# Fitting an antibody Fv to a DUF192 domain

This site asks a binder to handle two chemistries at once. Its glutamates are costly to bury without polar partners, while its exposed aromatic rings call for close packing. The target was a DUF192 domain-containing protein from Bacilli, and the binder was an antibody Fv.

Target sequence: MSGVHFFVGGEILIATLSHSENVIAKNVKKAYSFPKRLRGLLFTKSLDPHSGIHIKPCRSVHTYFMKYPIDIVYLDKQNRIVGLEHFVSPGKRGLHFESAYSVLELAAGRIEELGLQEGQPINIKPKGEKAS

Starting design: VH: DVQLQESGPSLVKPSQTLSLTCSVTGDPSRKRALSWIRKFPGNRLEYMGYVYNKRNIYYNPSLKSRISITRDTSKNQYYLDLNSVTTEDTATYYCANLTFRYWGQGTLVTVSA VL: DIVLTQSPATLSVTPGNSVSLSCRASQSVDQYLHWYQQKSHESPRLLIKAASQRASGIPSRFSGSGSGTDFTLSINSVETEDFGMYFCQQSLSRPFTFGGGTKLEIK

Co-folded model of the target and the binder:
Amino acid sequence: MSGVHFFVGGEILIATLSHSENVIAKNVKKAYSFPKRLRGLLFTKSLDPHSGIHIKPCRSVHTYFMKYPIDIVYLDKQNRIVGLEHFVSPGKRGLHFESAYSVLELAAGRIEELGLQEGQPINIKPKGEKAS
Amino acid sequence: DVQLQESGPSLVKPSQTLSLTCSVTGDPSRKRALSWIRKFPGNRLEYMGYVYNKRNIYYNPSLKSRISITRDTSKNQYYLDLNSVTTEDTATYYCANLTFRYWGQGTLVTVSA
Amino acid sequence: DIVLTQSPATLSVTPGNSVSLSCRASQSVDQYLHWYQQKSHESPRLLIKAASQRASGIPSRFSGSGSGTDFTLSINSVETEDFGMYFCQQSLSRPFTFGGGTKLEIK
């Protein structure tokens, strides 16, 4: 299933904390195809506080060729947080987590602002669906 | 509200280890990342580093051989150890959250013979 | 390390007048530049985040502008409680660094 299914309906996602439904990011790009996973946020100028990118499958990322810092949230197959990296500068290699299956990249400072912690479950759904 | 307070000795002799504690109250999660910052005489601020957990720690390279930042989650306390101090380490030491929105009151540490 | 240079070092002003404080970065920090106020015997207080966004509870007389290497903190109609030190800080690259500060004092 190539690019056609990639663009059907849900290209933009919303991420929320499962228990509180507090919004993590309203405008999350879907990066599930190989080209999108490679591209990520490269060469973008900035990332506003409500934007992000969900990269799946993915266990580790890097910030080479990035222009701004980011926060990195590592998720398992059940979308539970298994790792966090705060304020990762451009030009760095991210950590590797064996249980990670996908990565949610957020604007720098969002992990602290939202109080995200390992073990928390996250809902990631097409924009327009509010309940998990 | 989250409140931070530094504690420790106000006087340390050269070559000794400076050890400070940051106590956090009003944070029921007890799992925040925590930074240390110091302000020298003359108002120069220096970011020292932070701790989140054993795999996510950062130390300013200027201090990396001398600094250790640790935490005790059960007490909701964070610790700064700075080894082999000199008089140039005389400063007011602050703890703060990672985005510097919440700061402790600061504690002056003088390094003197 | 990214060096932040603040000017002037000291700024004397009569309450009611407006001032601008400058912060210049040794390399681009994009919009990852923040401003803090520190009064005597107090901890730093976040005023402006991300170059231009006022922090919660900060009066509208404070505003920030700039991007890249040149940033300005403006205080419109200075009040007596505004006197103290002002610092800029960058969060683009670790270690995070602070400017040397500008002292705002009564003329």

All structures and binding effects here were computed, not measured. HC and LC mark the binder's heavy and light chains, and unmarked residues belong to the target. Numbering is sequential along each chain. Each variant was compared with its parent, the best design up to that point.

## 1. LC Y32W

LC Tyr32, in CDR-L1, lay against Tyr68 and Pro69. Tryptophan there was predicted to weaken binding. The variant could not be placed reliably on the target, perhaps because the larger ring did not fit this loop.

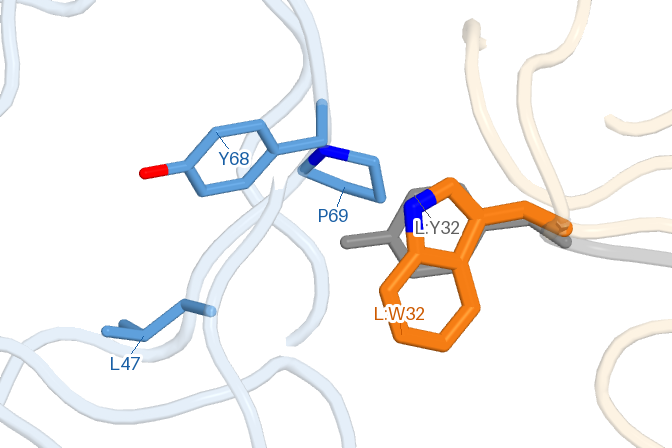
LC Y32W near Leu47, Tyr68 and Pro69, with the old side chain gray, the new one orange and target residues blue. In every panel, a dashed line is a polar contact in that particular model; a bond that most other predictions lack is treated as absent in the text.

## 2. HC S29T/LC L92S/LC R94L

HC Ser29 grazed Gln117. In CDR-L3, LC Leu92 contacted Tyr68 and Pro90, and the LC Arg94 backbone hydrogen-bonded to Ser89. The calculation disfavored the combination. No dependable pose emerged; lost leucine packing was one possible cause.

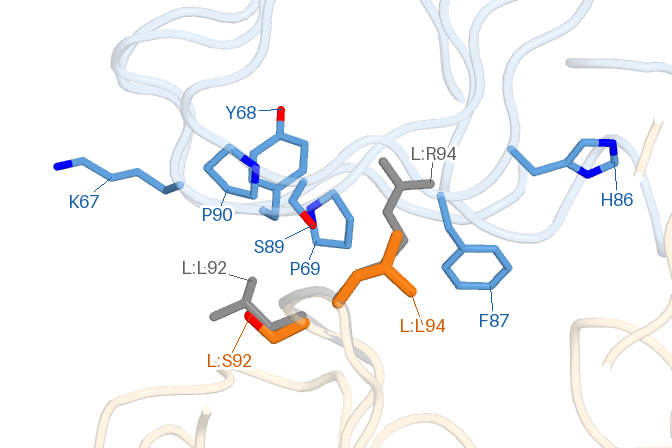
LC L92S/R94L overlaid on the parent's pose, near Tyr68, Ser89 and Pro90.

## 3. HC A33N

HC Ala33, in CDR-H1, lightly touched His86 and Glu112. Predicted affinity decreased with asparagine. The binding geometry became uncertain, suggesting little room for a larger polar group.

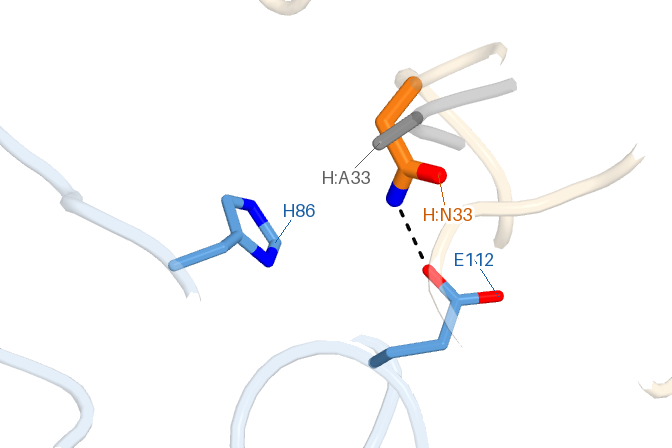
HC A33N beside His86 and Glu112.

## 4. HC R32Y

HC Arg32 formed a salt bridge with Glu112. Tyrosine was predicted to boost binding, and this variant became the parent.

The new ring only brushed Glu112, but HC Arg30 took over the salt bridge and hydrogen-bonded to that glutamate's backbone. HC Lys31 paired with Glu118, while HC Thr99 lost contact with Phe87. The benefit probably came from better placement of the neighboring positive charges.

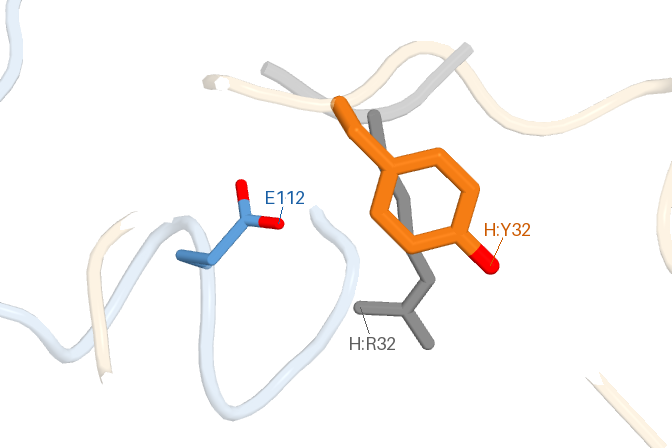
HC R32Y beside Glu112.

## 5. HC K31G/LC L92D

HC Lys31 paired with Glu118 and made a backbone hydrogen bond to Gln117; LC Leu92 rested on Tyr68 and Pro69. Predicted affinity fell sharply. No credible pose remained, and either removing the cation or putting a charge against those rings could have contributed.

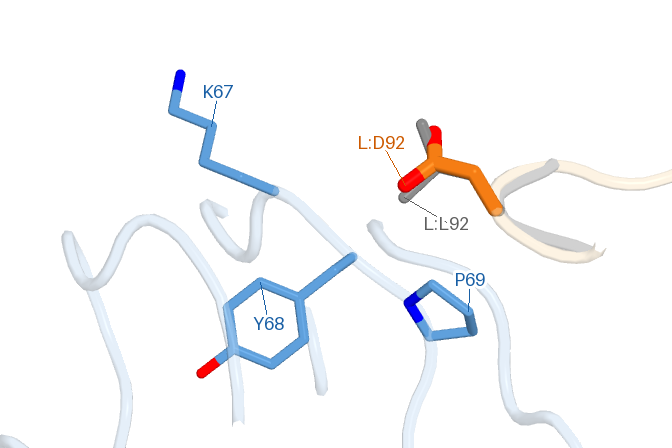
LC L92D overlaid on the parent's pose, near Lys67, Tyr68 and Pro69.

## 6. HC Y32V/HC L98H/LC Y32L

HC Tyr32 skimmed Glu112, HC Leu98 in CDR-H3 packed against His86 and Phe87, and LC Tyr32 met Tyr68. The calculation strongly disfavored these swaps. The complex was poorly defined, possibly because two packing contacts changed at once.

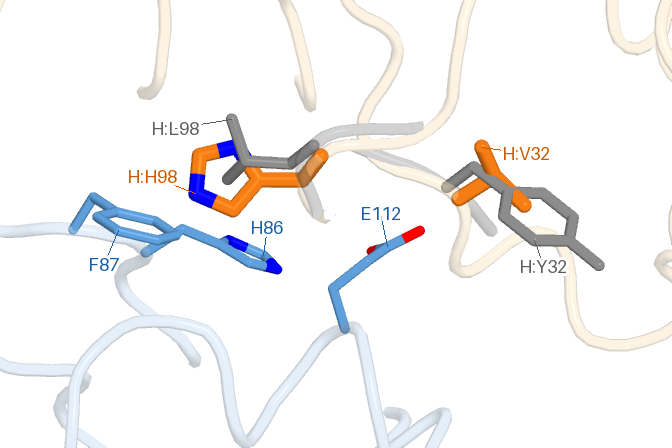
HC L98H/Y32V overlaid on the parent's pose, near His86, Phe87 and Glu112.

## 7. HC S29Q/LC Y32W/LC F96M

HC Ser29 grazed Gln117, LC Tyr32 contacted Tyr68, and LC Phe96 lay against Phe87. This set was predicted to diminish binding greatly. Its pose was unreliable, as with LC Y32W alone, though the other swaps may have added to the loss.

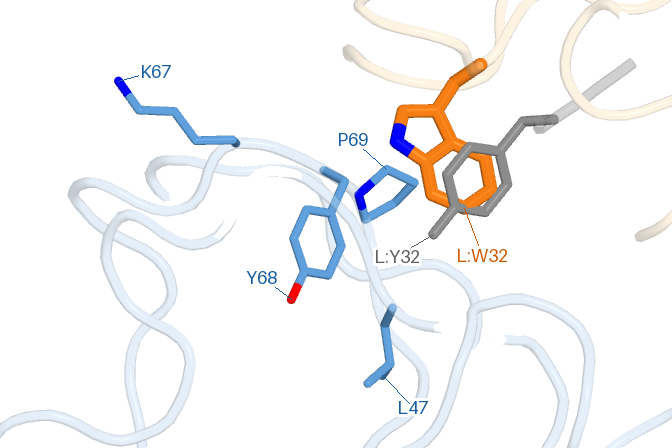
LC Y32W near Leu47, Lys67, Tyr68 and Pro69.

## 8. LC F96I

LC Phe96, in CDR-L3, met Phe87 ring to ring. Isoleucine was predicted to weaken binding. It made no lasting target contact, and the HC Asn56 hydrogen bond moved from the His86 side chain to its backbone. Lost aromatic packing was a plausible cost.

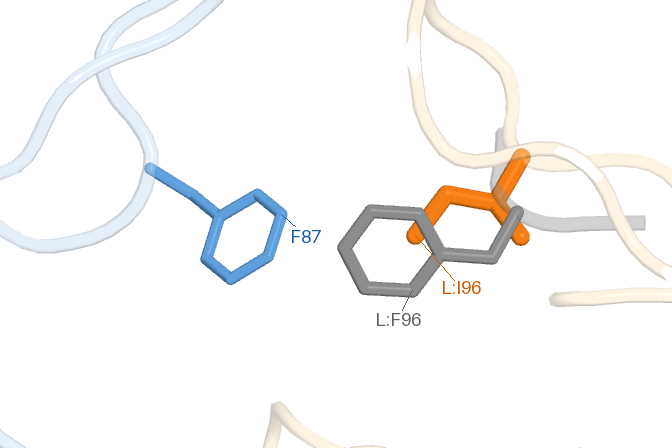
LC F96I near Phe87.

## 9. LC S91R/L92M/F96D

LC Ser91 and LC Phe96 both contacted Phe87, while LC Leu92 covered Tyr68 and Pro69. Predicted affinity was essentially unchanged, and the parent was kept.

LC Arg91 lay against Phe87 and LC Met92 against Lys67 and Tyr68, but LC Asp96 had no stable contact. LC Arg94 gained a hydrogen bond to the His86 backbone, and HC Leu98 reached Glu112 as HC Asn97 left it. These gains may have offset the missing phenylalanine.

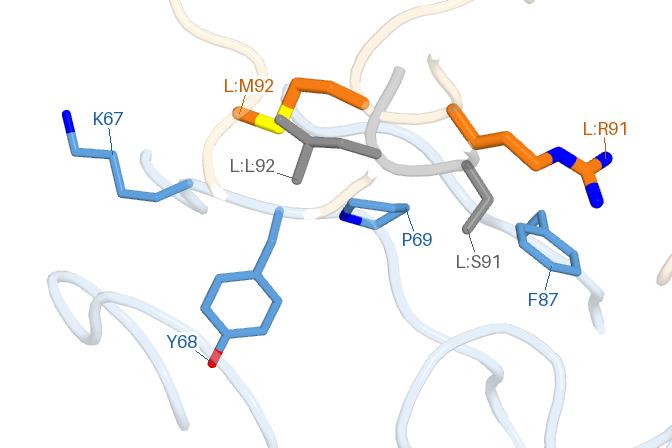
LC L92M/S91R near Lys67, Tyr68, Pro69 and Phe87.

## 10. HC N56D/LC S91T

HC Asn56, in CDR-H2, hydrogen-bonded to His86, and LC Ser91 contacted Phe87. The calculation favored the pair, which was carried forward.

HC Asp56 packed against His86 and hydrogen-bonded to both its side chain and backbone, whereas LC Thr91 only grazed Pro69 and Phe87. A carboxylate suits histidine and backbone donors, making aspartate the likelier contributor, although neither swap was tested alone.

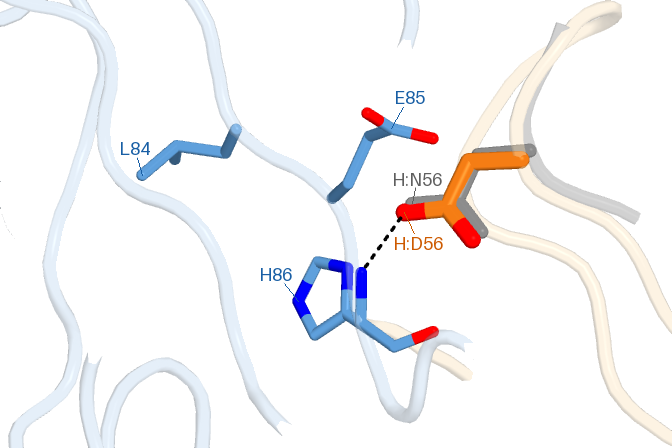
HC N56D near Leu84, Glu85 and His86.

## 11. HC Y52T/LC T91I/LC R94I

HC Tyr52 spanned Leu84, His86 and Glu118, hydrogen-bonding to the last. LC Thr91 skimmed Pro69 and Phe87, and LC Arg94 hydrogen-bonded to Ser89 and the Phe87 backbone. A large decrease in affinity was predicted. No trustworthy pose was found, perhaps because short, branched side chains could not match the reach of tyrosine and arginine.

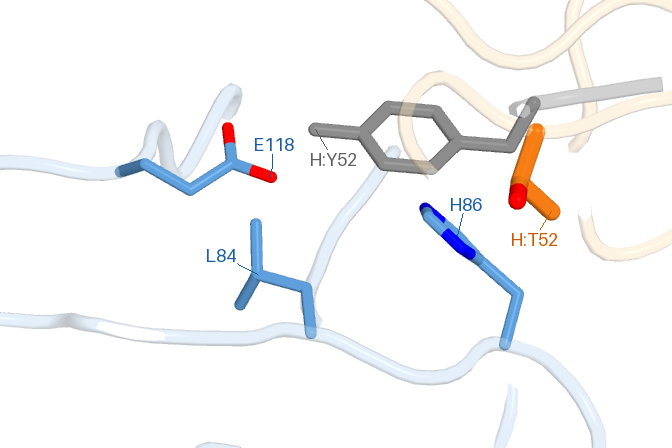
HC Y52T overlaid on the parent's pose, near Leu84, His86 and Glu118.

## 12. HC K31A/Y32H

HC Lys31 engaged Gln117 and Glu118, and HC Tyr32 brushed Glu112. The swaps were predicted to weaken binding substantially.

HC Ala31 merely grazed Glu112, to which HC His32 made a backbone hydrogen bond. HC Arg30 gave up its salt bridge and hydrogen bond with Glu112 for a hydrogen bond to the Glu113 backbone. Losing two charge pairs likely outweighed the new bonds.

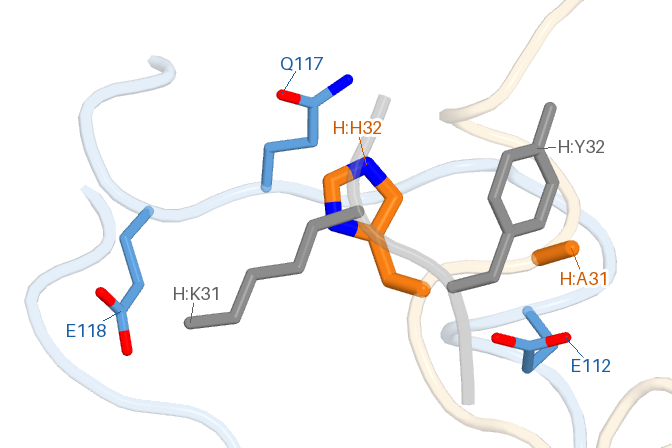
HC Y32H/K31A near Glu112, Gln117 and Glu118.

## 13. HC Y50W/LC D30N/LC K49H

HC Tyr50 hydrogen-bonded to the His86 backbone, LC Asp30 grazed Ser46, and framework residue LC Lys49 paired with Glu113. Predicted affinity increased, making this variant the parent.

HC Trp50 only brushed His86, LC Asn30 lightly touched Lys45 and Lys67, and LC His49 made no persistent contact. HC Arg101 instead packed against Glu113 and formed a salt bridge with it. That handover may have helped, but no single swap could be credited.

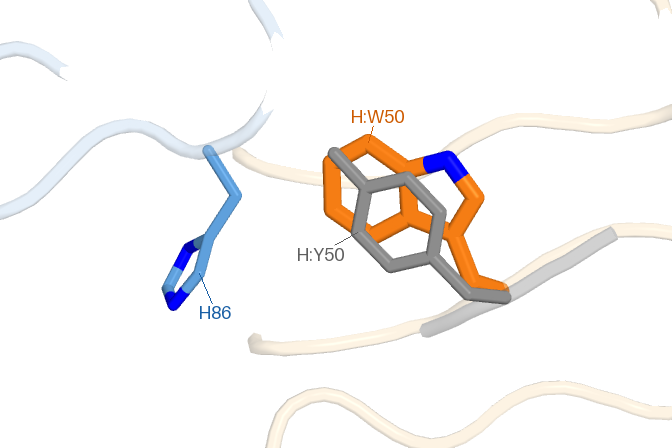
HC Y50W beside His86.

## 14. HC N53A/N97Y

HC Asn53 skimmed Glu118, while HC Asn97 in CDR-H3 nestled against Glu112 and hydrogen-bonded to it. This pair was heavily disfavored by the calculation.

Neither new residue held a target contact. HC Ala33 gained packing against Glu112, but HC Arg55 lost its packing with Phe97, as did HC Arg101 with Glu113. Tyrosine may have been too bulky to replace the compact amide.

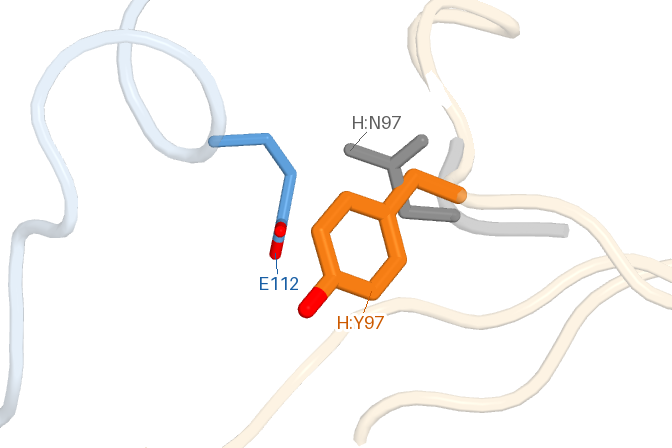
HC N97Y near Glu112.

## 15. HC A33G/HC T99F/LC Y32F

HC Ala33 contacted His86 and made a backbone hydrogen bond to Glu112. HC Thr99 lay against Gly109, Glu112 and Glu113, hydrogen-bonding to Glu113, and LC Tyr32 covered Tyr68 and Pro69. Binding was predicted to diminish markedly.

LC Phe32 preserved its packing, but HC Gly33 only grazed Glu112, and HC Phe99 met Phe87 and Gly109 in place of the glutamates. HC Arg30 lost its salt bridge, and HC contacts with Gln117 and Glu118 loosened. New hydrogen bonds from HC Arg30 and LC Asn30 to the target backbone apparently could not compensate.

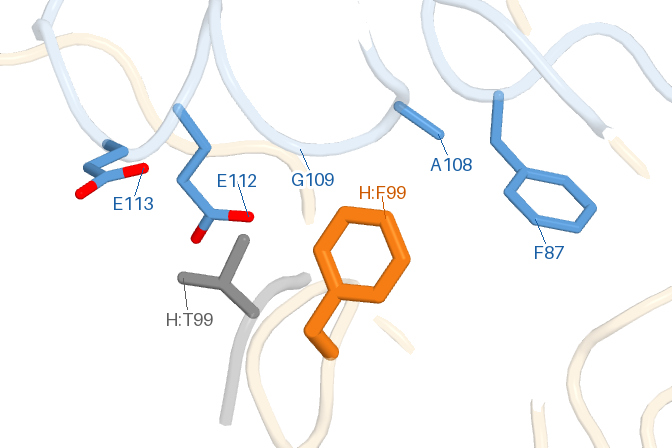
HC T99F near Phe87, Gly109, Glu112 and Glu113.

## The resulting design

Variant 13 was the best overall, carrying HC R32Y/Y50W/N56D and LC D30N/K49H/S91T. Its interface was modelled with confidence, and it was predicted to bind far more strongly than the starting design.

Final sequence: VH: DVQLQESGPSLVKPSQTLSLTCSVTGDPSRKYALSWIRKFPGNRLEYMGWVYNKRDIYYNPSLKSRISITRDTSKNQYYLDLNSVTTEDTATYYCANLTFRYWGQGTLVTVSA VL: DIVLTQSPATLSVTPGNSVSLSCRASQSVNQYLHWYQQKSHESPRLLIHAASQRASGIPSRFSGSGSGTDFTLSINSVETEDFGMYFCQQTLSRPFTFGGGTKLEIK

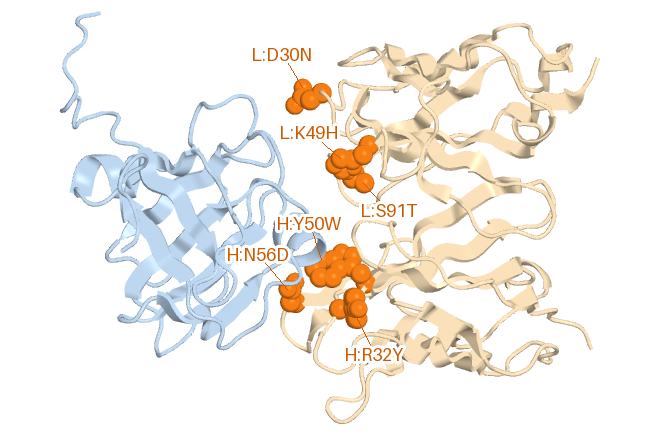
The final complex, with the target pale blue, the binder pale orange and side chains changed from the start as orange spheres.

## What this target wants

At the glutamates, the predictions favor cations backed by hydrogen-bond donors: HC Arg30 and HC Asn97 at Glu112, HC Arg101 and HC Thr99 at Glu113, and HC Tyr52 with nearby HC Lys31 at Glu118 and Gln117. Placement seems to matter more than total charge, since two favored variants each removed a cation while another took over its salt bridge.

Around His86, the models favor a short acceptor such as HC Asp56 and a small residue at HC Ala33. Nonpolar contacts complete the interface: HC Leu98 and LC Phe96 on Phe87, LC Tyr32 and LC Leu92 on Tyr68, and the long HC Arg55 side chain on Leu95 and Phe97.

The predictions argue against LC Y32W, HC A33N and LC F96I, each disfavored alone. With less certainty, because these swaps came in groups, they also discourage shortening HC Lys31 or HC Tyr52 and replacing HC Asn97 or HC Thr99 with bulky rings.